User: The target is the GreA/GreB transcription elongation factor C-terminal domain-containing protein from the Parcubacteria group.

Target sequence: MNQERKKVLLNRLGKYLVQSRENADRSQKTLQYYAEQALSSWSIAGERKHAETELKLTQGLLEKAQMIRREVTASSEASLVRVFPPCFVVIELEGNKKKENRFYFLEVGSQIPGLKMISPSSPLGQAILNKRVGEHFSCEVETATISGTIKKIE

Starting minibinder: MTEEEKEKLKELLEENIDDIYLVFKDNGYKVDEVSVAGDYLKLKVSYNGKVLTREIPAEDFKNVLGSQVVIALLNEVDDYKPILDLKKDDDE

Advisor: All structures and binding changes here come from a computational model, not from measurement.

User: What happens on changing the binder's leucine 86 to tyrosine and aspartate 89 to asparagine?

Advisor: Predicted affinity is far lower, so the starting design remains the reference, the best so far. Both positions lie in the binder's second helix, where Leu86 nestles against target Leu93, Asn101 and Leu124, and Asp89 touches target Asn96. The variant cannot be placed reliably. Tyrosine may be too bulky for that mostly hydrophobic patch.

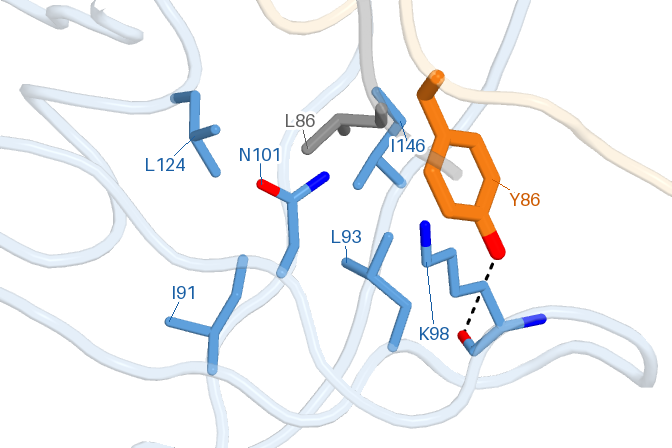
Leucine 86 to tyrosine near target Leu93, Asn101 and Leu124, with the old side chain gray, the new one orange and target residues blue. Only one of the repeated predictions is pictured each time, with dashes for its possible hydrogen bonds; the description keeps to bonds found in a majority of the models.

User: And aspartate 78 to serine with leucine 86 to histidine?

Advisor: This is a much poorer predicted binder, with no dependable pose. Asp78, also in the second helix, only grazes target Gln111 in the reference. A polar histidine among the target's leucines is a plausible cause, though the edits are not tested separately.

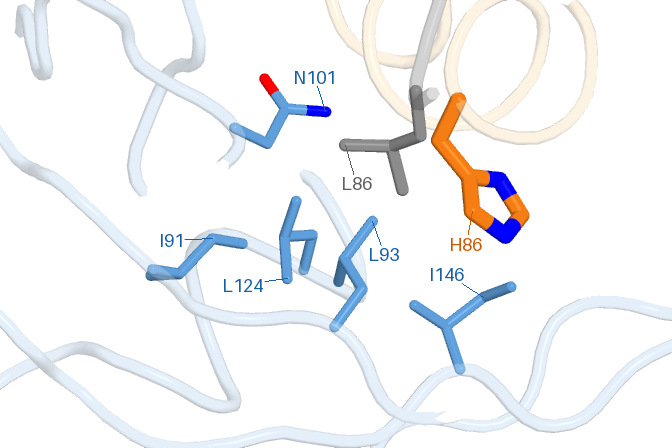
Leucine 86 to histidine beside target Leu93, Asn101 and Leu124.

User: What about serine 67 to glutamate and glutamate 92 to leucine?

Advisor: The pair is expected to hurt badly. Ser67, in the second helix, rests on target Thr53 and hydrogen-bonds to target Lys56, while the binder's terminal Glu92 just brushes target Lys99. The new pose is uncertain, but glutamate may crowd a spot that suits a small side chain.

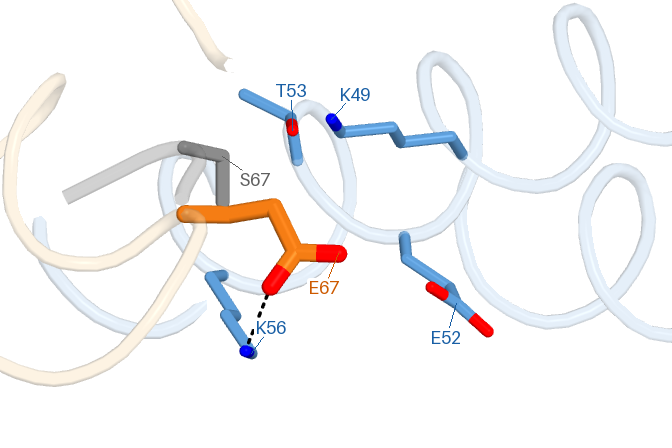
Serine 67 to glutamate near target Glu52, Thr53 and Lys56.

User: How does serine 67 to aspartate fare with leucine 86 to arginine?

Advisor: It is predicted to bind far more weakly, again without a trustworthy pose. One edit puts a negative charge against target Thr53, and the other brings a positive charge to the target's leucine patch. Either could be costly to bury.

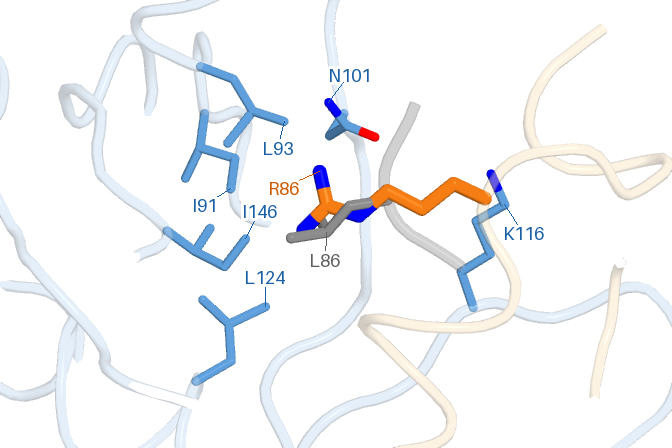
Leucine 86 to arginine, overlaid on the reference pose, near target Leu93, Lys116 and Leu124.

User: What comes of asparagine 16 to lysine and tyrosine 80 to methionine?

Advisor: Predicted binding is much worse, and no clear arrangement emerges. Asn16, in the first helix, hydrogen-bonds to target Lys49, which a lysine might repel. Tyr80, in the second, lies against target Pro123 and Val141, where methionine offers no flat ring.

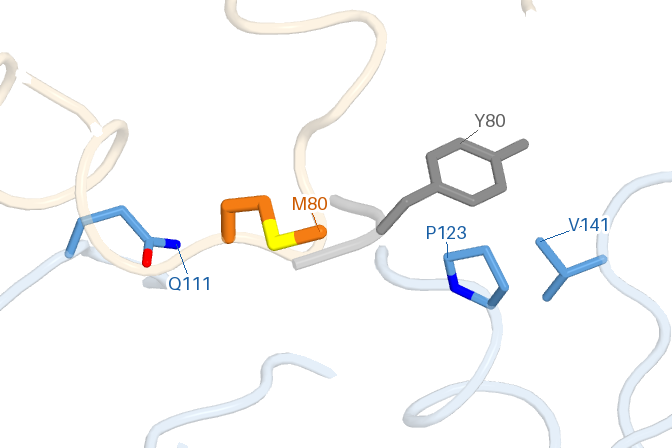
Tyrosine 80 to methionine, overlaid on the reference pose, by target Pro123 and Val141.

User: Suppose leucine 22 goes to arginine and lysine 42 to isoleucine?

Advisor: That gives a better predicted binder, which becomes the reference. Leu22, in the first helix, has no lasting target contact, whereas Arg22 lies against target His50 and hydrogen-bonds to it. The binder's Ile83 also picks up target Ile146. Position 42, in a strand, stays off the interface, so arginine's reach is the likelier explanation.

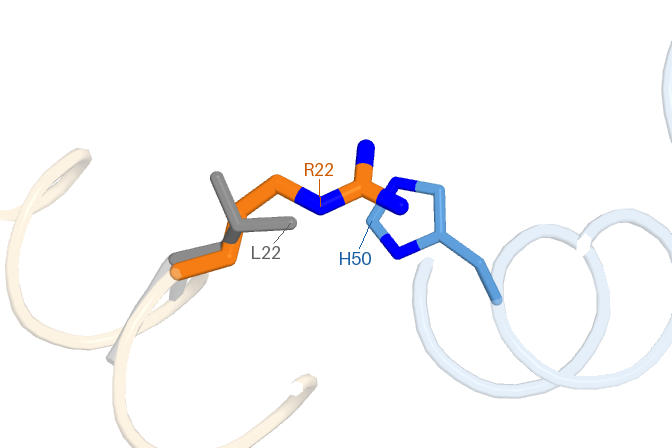
Leucine 22 to arginine beside target His50.

User: How about aspartate 78 to serine with lysine 87 to arginine?

Advisor: Predicted affinity falls sharply, and the pose is unreliable. In the reference, Asp78 touches target Gln111, while Lys87, in the second helix, meets target Lys99 and hydrogen-bonds through its backbone to target Asn96 and Asn101. Arginine preserves charge and backbone, so these contacts offer no clear explanation.

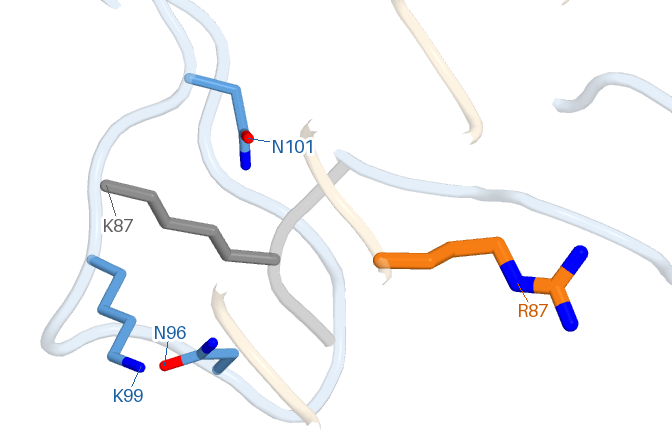
Lysine 87 to arginine, overlaid on the reference pose, near target Asn96, Lys99 and Asn101.

User: What do alanine 58 to valine and isoleucine 83 to alanine do?

Advisor: They are expected to help, and both join the reference. Loop position 58 makes no stable target contact either way. Ile83, in the second helix, touches target Leu124, Val141 and Ile146, while alanine keeps only Val141. The smaller residue may let the helix resettle: binder Ser67 and Gln68 gain packing against target Lys56, and binder Asp79 hydrogen-bonds to target Ser121, although binder Lys81 and Lys87 lose contacts.

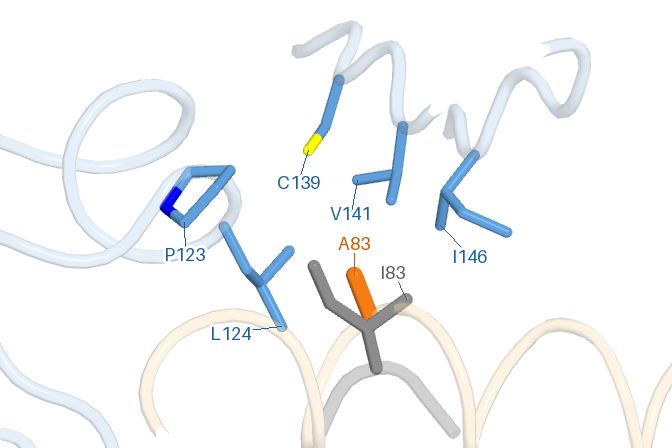
Isoleucine 83 to alanine among target Leu124, Val141 and Ile146.

User: And aspartate 18 to threonine with lysine 81 to tyrosine?

Advisor: The variant is predicted to bind far worse and has no settled pose. Asp18, in the first helix, skims target His50, and Lys81, in the second, skims target Gln111. Such faint contacts do not account for the drop.

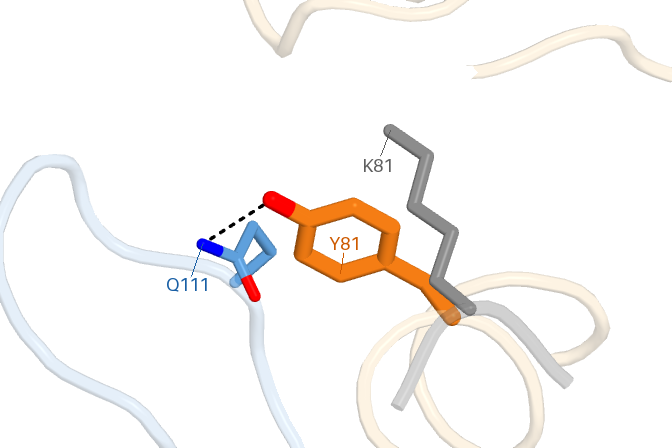
Lysine 81 to tyrosine near target Gln111.

User: What if aspartate 78 goes to arginine and aspartate 79 to glutamate?

Advisor: Predicted affinity is about the same, so the reference stands. Arg78 turns a glancing contact with target Gln111 into packing and a hydrogen bond. Glu79 keeps aspartate's contacts with target Ser121 and Ser122, adding hydrogen bonds to Ser119 and the Ser122 backbone. Losses may offset this, since binder Gln68 leaves target Lys56 and binder Tyr80 leaves target Val141.

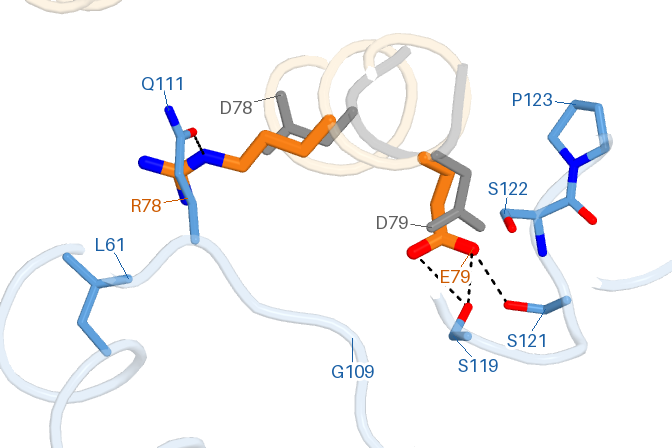
Aspartate 78 to arginine and aspartate 79 to glutamate near target Gln111, Ser119, Ser121 and Ser122.

User: What about tyrosine 80 to methionine with aspartate 90 to glutamine?

Advisor: This is a poorer predicted binder. Met80 keeps target Val141 but loses target Pro123, and nearby the binder also lets go of target Ser121 and Ile118. Asp90, late in the second helix, hardly reaches target Glu94, while Gln90 hydrogen-bonds to that residue's backbone and touches target Leu93. Losing the aromatic ring may outweigh those gains.

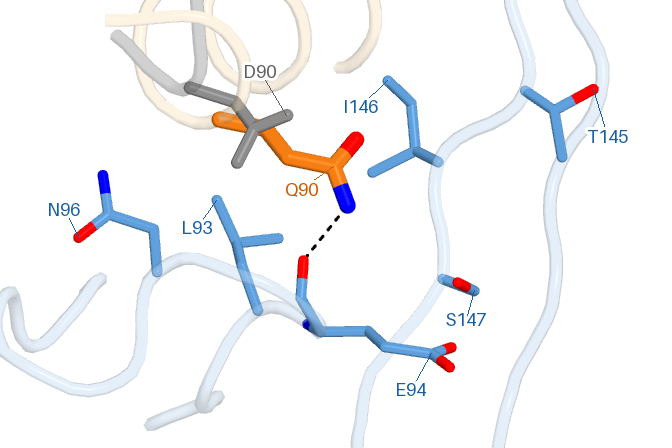
Aspartate 90 to glutamine beside target Leu93 and Glu94.

User: How do leucine 52 to valine and leucine 86 to valine fare?

Advisor: They are expected to hurt greatly, and the pose is left in doubt. Leu52, in the binder's third strand, leans on target Glu142. Leu86 now contacts target Phe103 and Ile146 as well as Leu93, Asn101 and Leu124. Valine is hydrophobic too, but may be too short to fill that pocket.

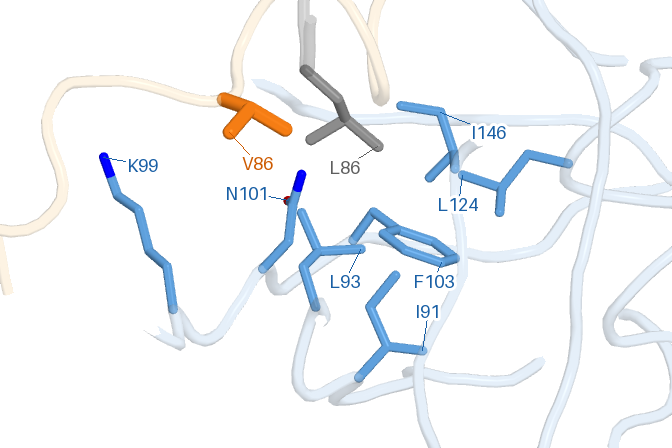
Leucine 86 to valine among target Leu93, Phe103, Leu124 and Ile146.

User: And isoleucine 71 to valine with aspartate 79 to tyrosine?

Advisor: The design is predicted to bind more weakly. Ile71, in the second helix, spans target Lys56 and Leu57, but valine reaches only Leu57. Tyr79 gives up aspartate's hydrogen bond to target Ser121 and merely grazes that loop, whose serines probably suit a carboxylate better.

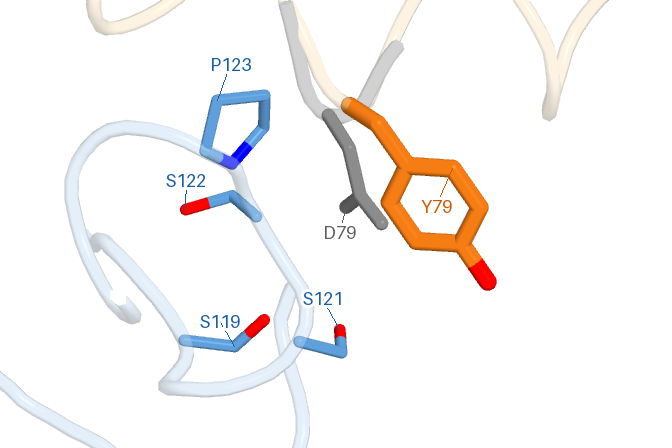
Aspartate 79 to tyrosine by target Ser121, Ser122 and Pro123.

User: What follows from lysine 81 to phenylalanine and aspartate 89 to serine?

Advisor: Predicted affinity is much lower, with no credible placement. Lys81 and Asp89 only brush target Gln111 and Lys99, respectively, so the contacts explain little. Both steps with an aromatic residue at 81 fare poorly, though each includes another edit.

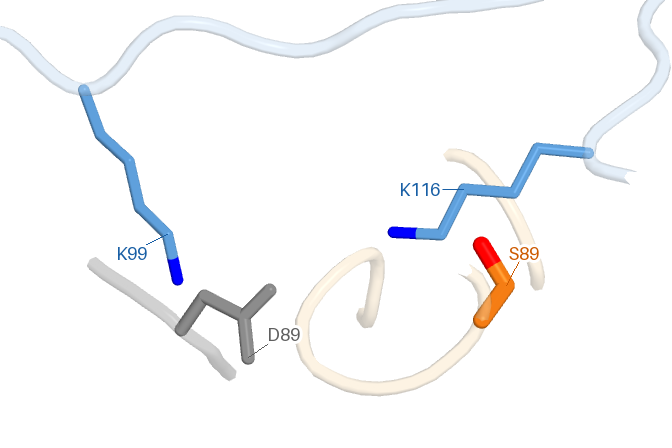
Aspartate 89 to serine, overlaid on the reference pose, near target Lys99 and Lys116.

User: How about aspartate 78 to asparagine and aspartate 90 to leucine?

Advisor: This variant is predicted to bind more tightly and becomes the reference. Asn78 settles against target Gln111, which aspartate only skims. Leu90 trades a faint contact with target Glu94 for packing against target Leu93 and Gly95, plausibly extending the hydrophobic contact beside binder Leu86. Binder Arg22 also regains its hydrogen bond to target His50. Neither edit can take sole credit.

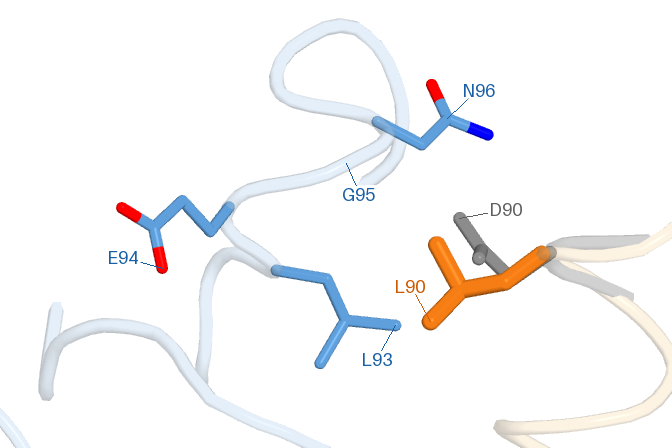
Aspartate 90 to leucine beside target Leu93, Glu94 and Gly95.

User: What do glutamate 5 to valine and aspartate 89 to glutamine do?

Advisor: Predicted binding is essentially unchanged, and the reference stays. Position 5, in the first helix, is away from the interface. Asp89 now forms a salt bridge with target Lys99, while glutamine rests against that lysine and hydrogen-bonds to target Asn96 and Asn101, apparently an even trade.

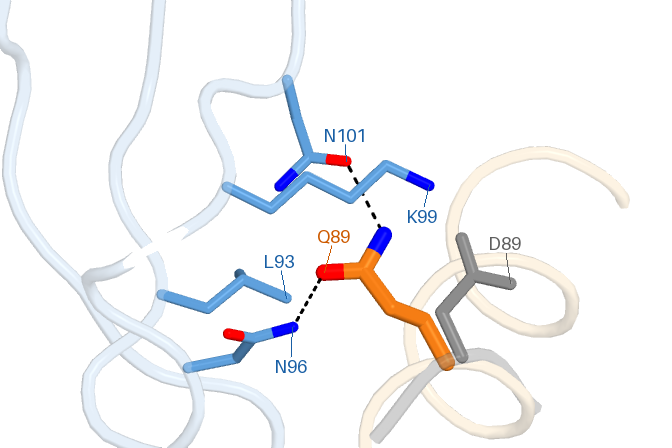
Aspartate 89 to glutamine near target Asn96, Lys99 and Asn101.

User: And asparagine 16 to glutamine with asparagine 75 to leucine?

Advisor: The result is predicted to bind worse. Gln16 loses asparagine's hydrogen bond to target Lys49. Asn75, in the second helix, hydrogen-bonds to target Lys64, which leucine's side chain cannot do. Binder Asp19 and Val23 also lose contacts with target His50 and Leu57, suggesting a looser hold on the target's helix.

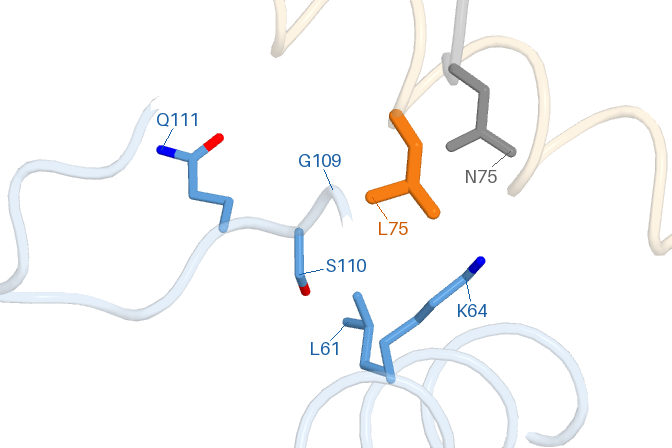
Asparagine 75 to leucine near target Leu61, Lys64 and Ser110.

User: What about isoleucine 71 to tyrosine and leucine 84 to tyrosine?

Advisor: Predicted affinity is far lower, despite new contacts. Tyr71 keeps target Lys56 and Leu57 and hydrogen-bonds to the backbone of target Thr53 and Leu57. Tyr84, in the second helix, keeps leucine's contact with target Val141 and adds target Glu142. However, binder Leu52 and Thr53 lose that glutamate, and binder Arg22 loses its hydrogen bond to target His50. The larger rings may push the partners out of register.

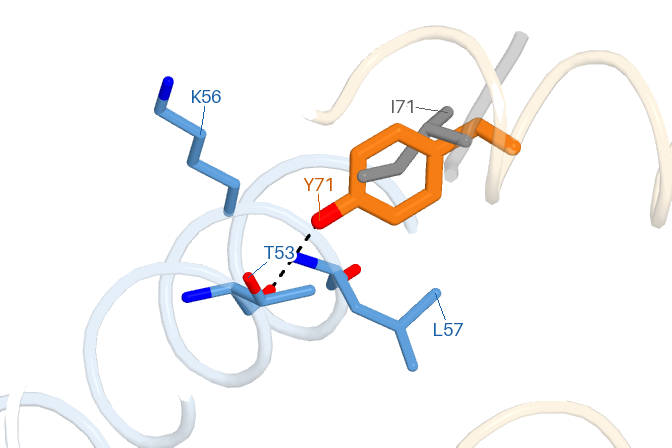
Isoleucine 71 to tyrosine beside target Thr53, Lys56 and Leu57.

User: Which design comes out best, and what does this target want?

Advisor: The best carries leucine 22 to arginine, lysine 42 to isoleucine, alanine 58 to valine, isoleucine 83 to alanine, aspartate 78 to asparagine and aspartate 90 to leucine. It is a far better predicted binder than the start, with a confidently modelled interface.

Final sequence: MTEEEKEKLKELLEENIDDIYRVFKDNGYKVDEVSVAGDYLILKVSYNGKVLTREIPVEDFKNVLGSQVVIALLNEVNDYKPALDLKKDLDE

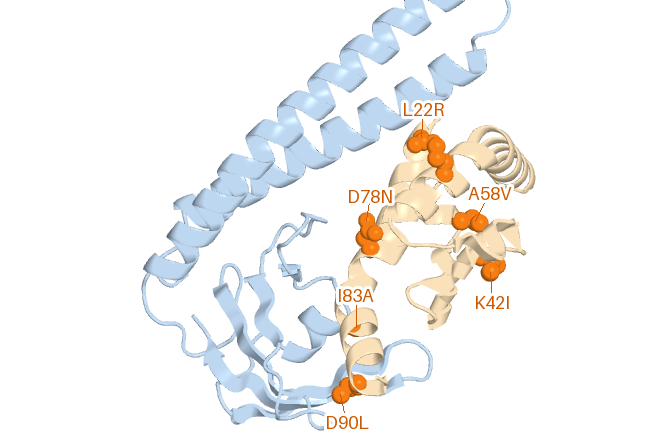
The whole final complex, with the target pale blue, the binder pale orange and changed side chains as orange spheres.

Because edits come in pairs, preferences at single positions are inferences. Along the target's helix, the predictions favor binder Asn16 at target Lys49, Arg22 reaching target His50 and Glu54, and Asn75 at target Lys64. Between them, they favor a small, uncharged Ser67 and a medium-sized, hydrophobic Ile71 against target Thr53, Lys56 and Leu57.

Across the target's strands and loops, they favor binder Leu86 in the hydrophobic pocket, Leu90 against target Leu93, an aromatic Tyr80 on target Pro123 and a small residue at 83. The polar positions suit asparagine at 78, an acid at 79 facing the target's serines, and aspartate or glutamine at 89. Binder Leu52 and Thr53 appear worth preserving for their hold on target Glu142.

The predictions argue against replacing Leu86, acids at 67, serine at 78, and aromatic rings at 71, 79, 81 or 84. Added hydrogen bonds bring no predicted gain here when existing packing is lost along the way.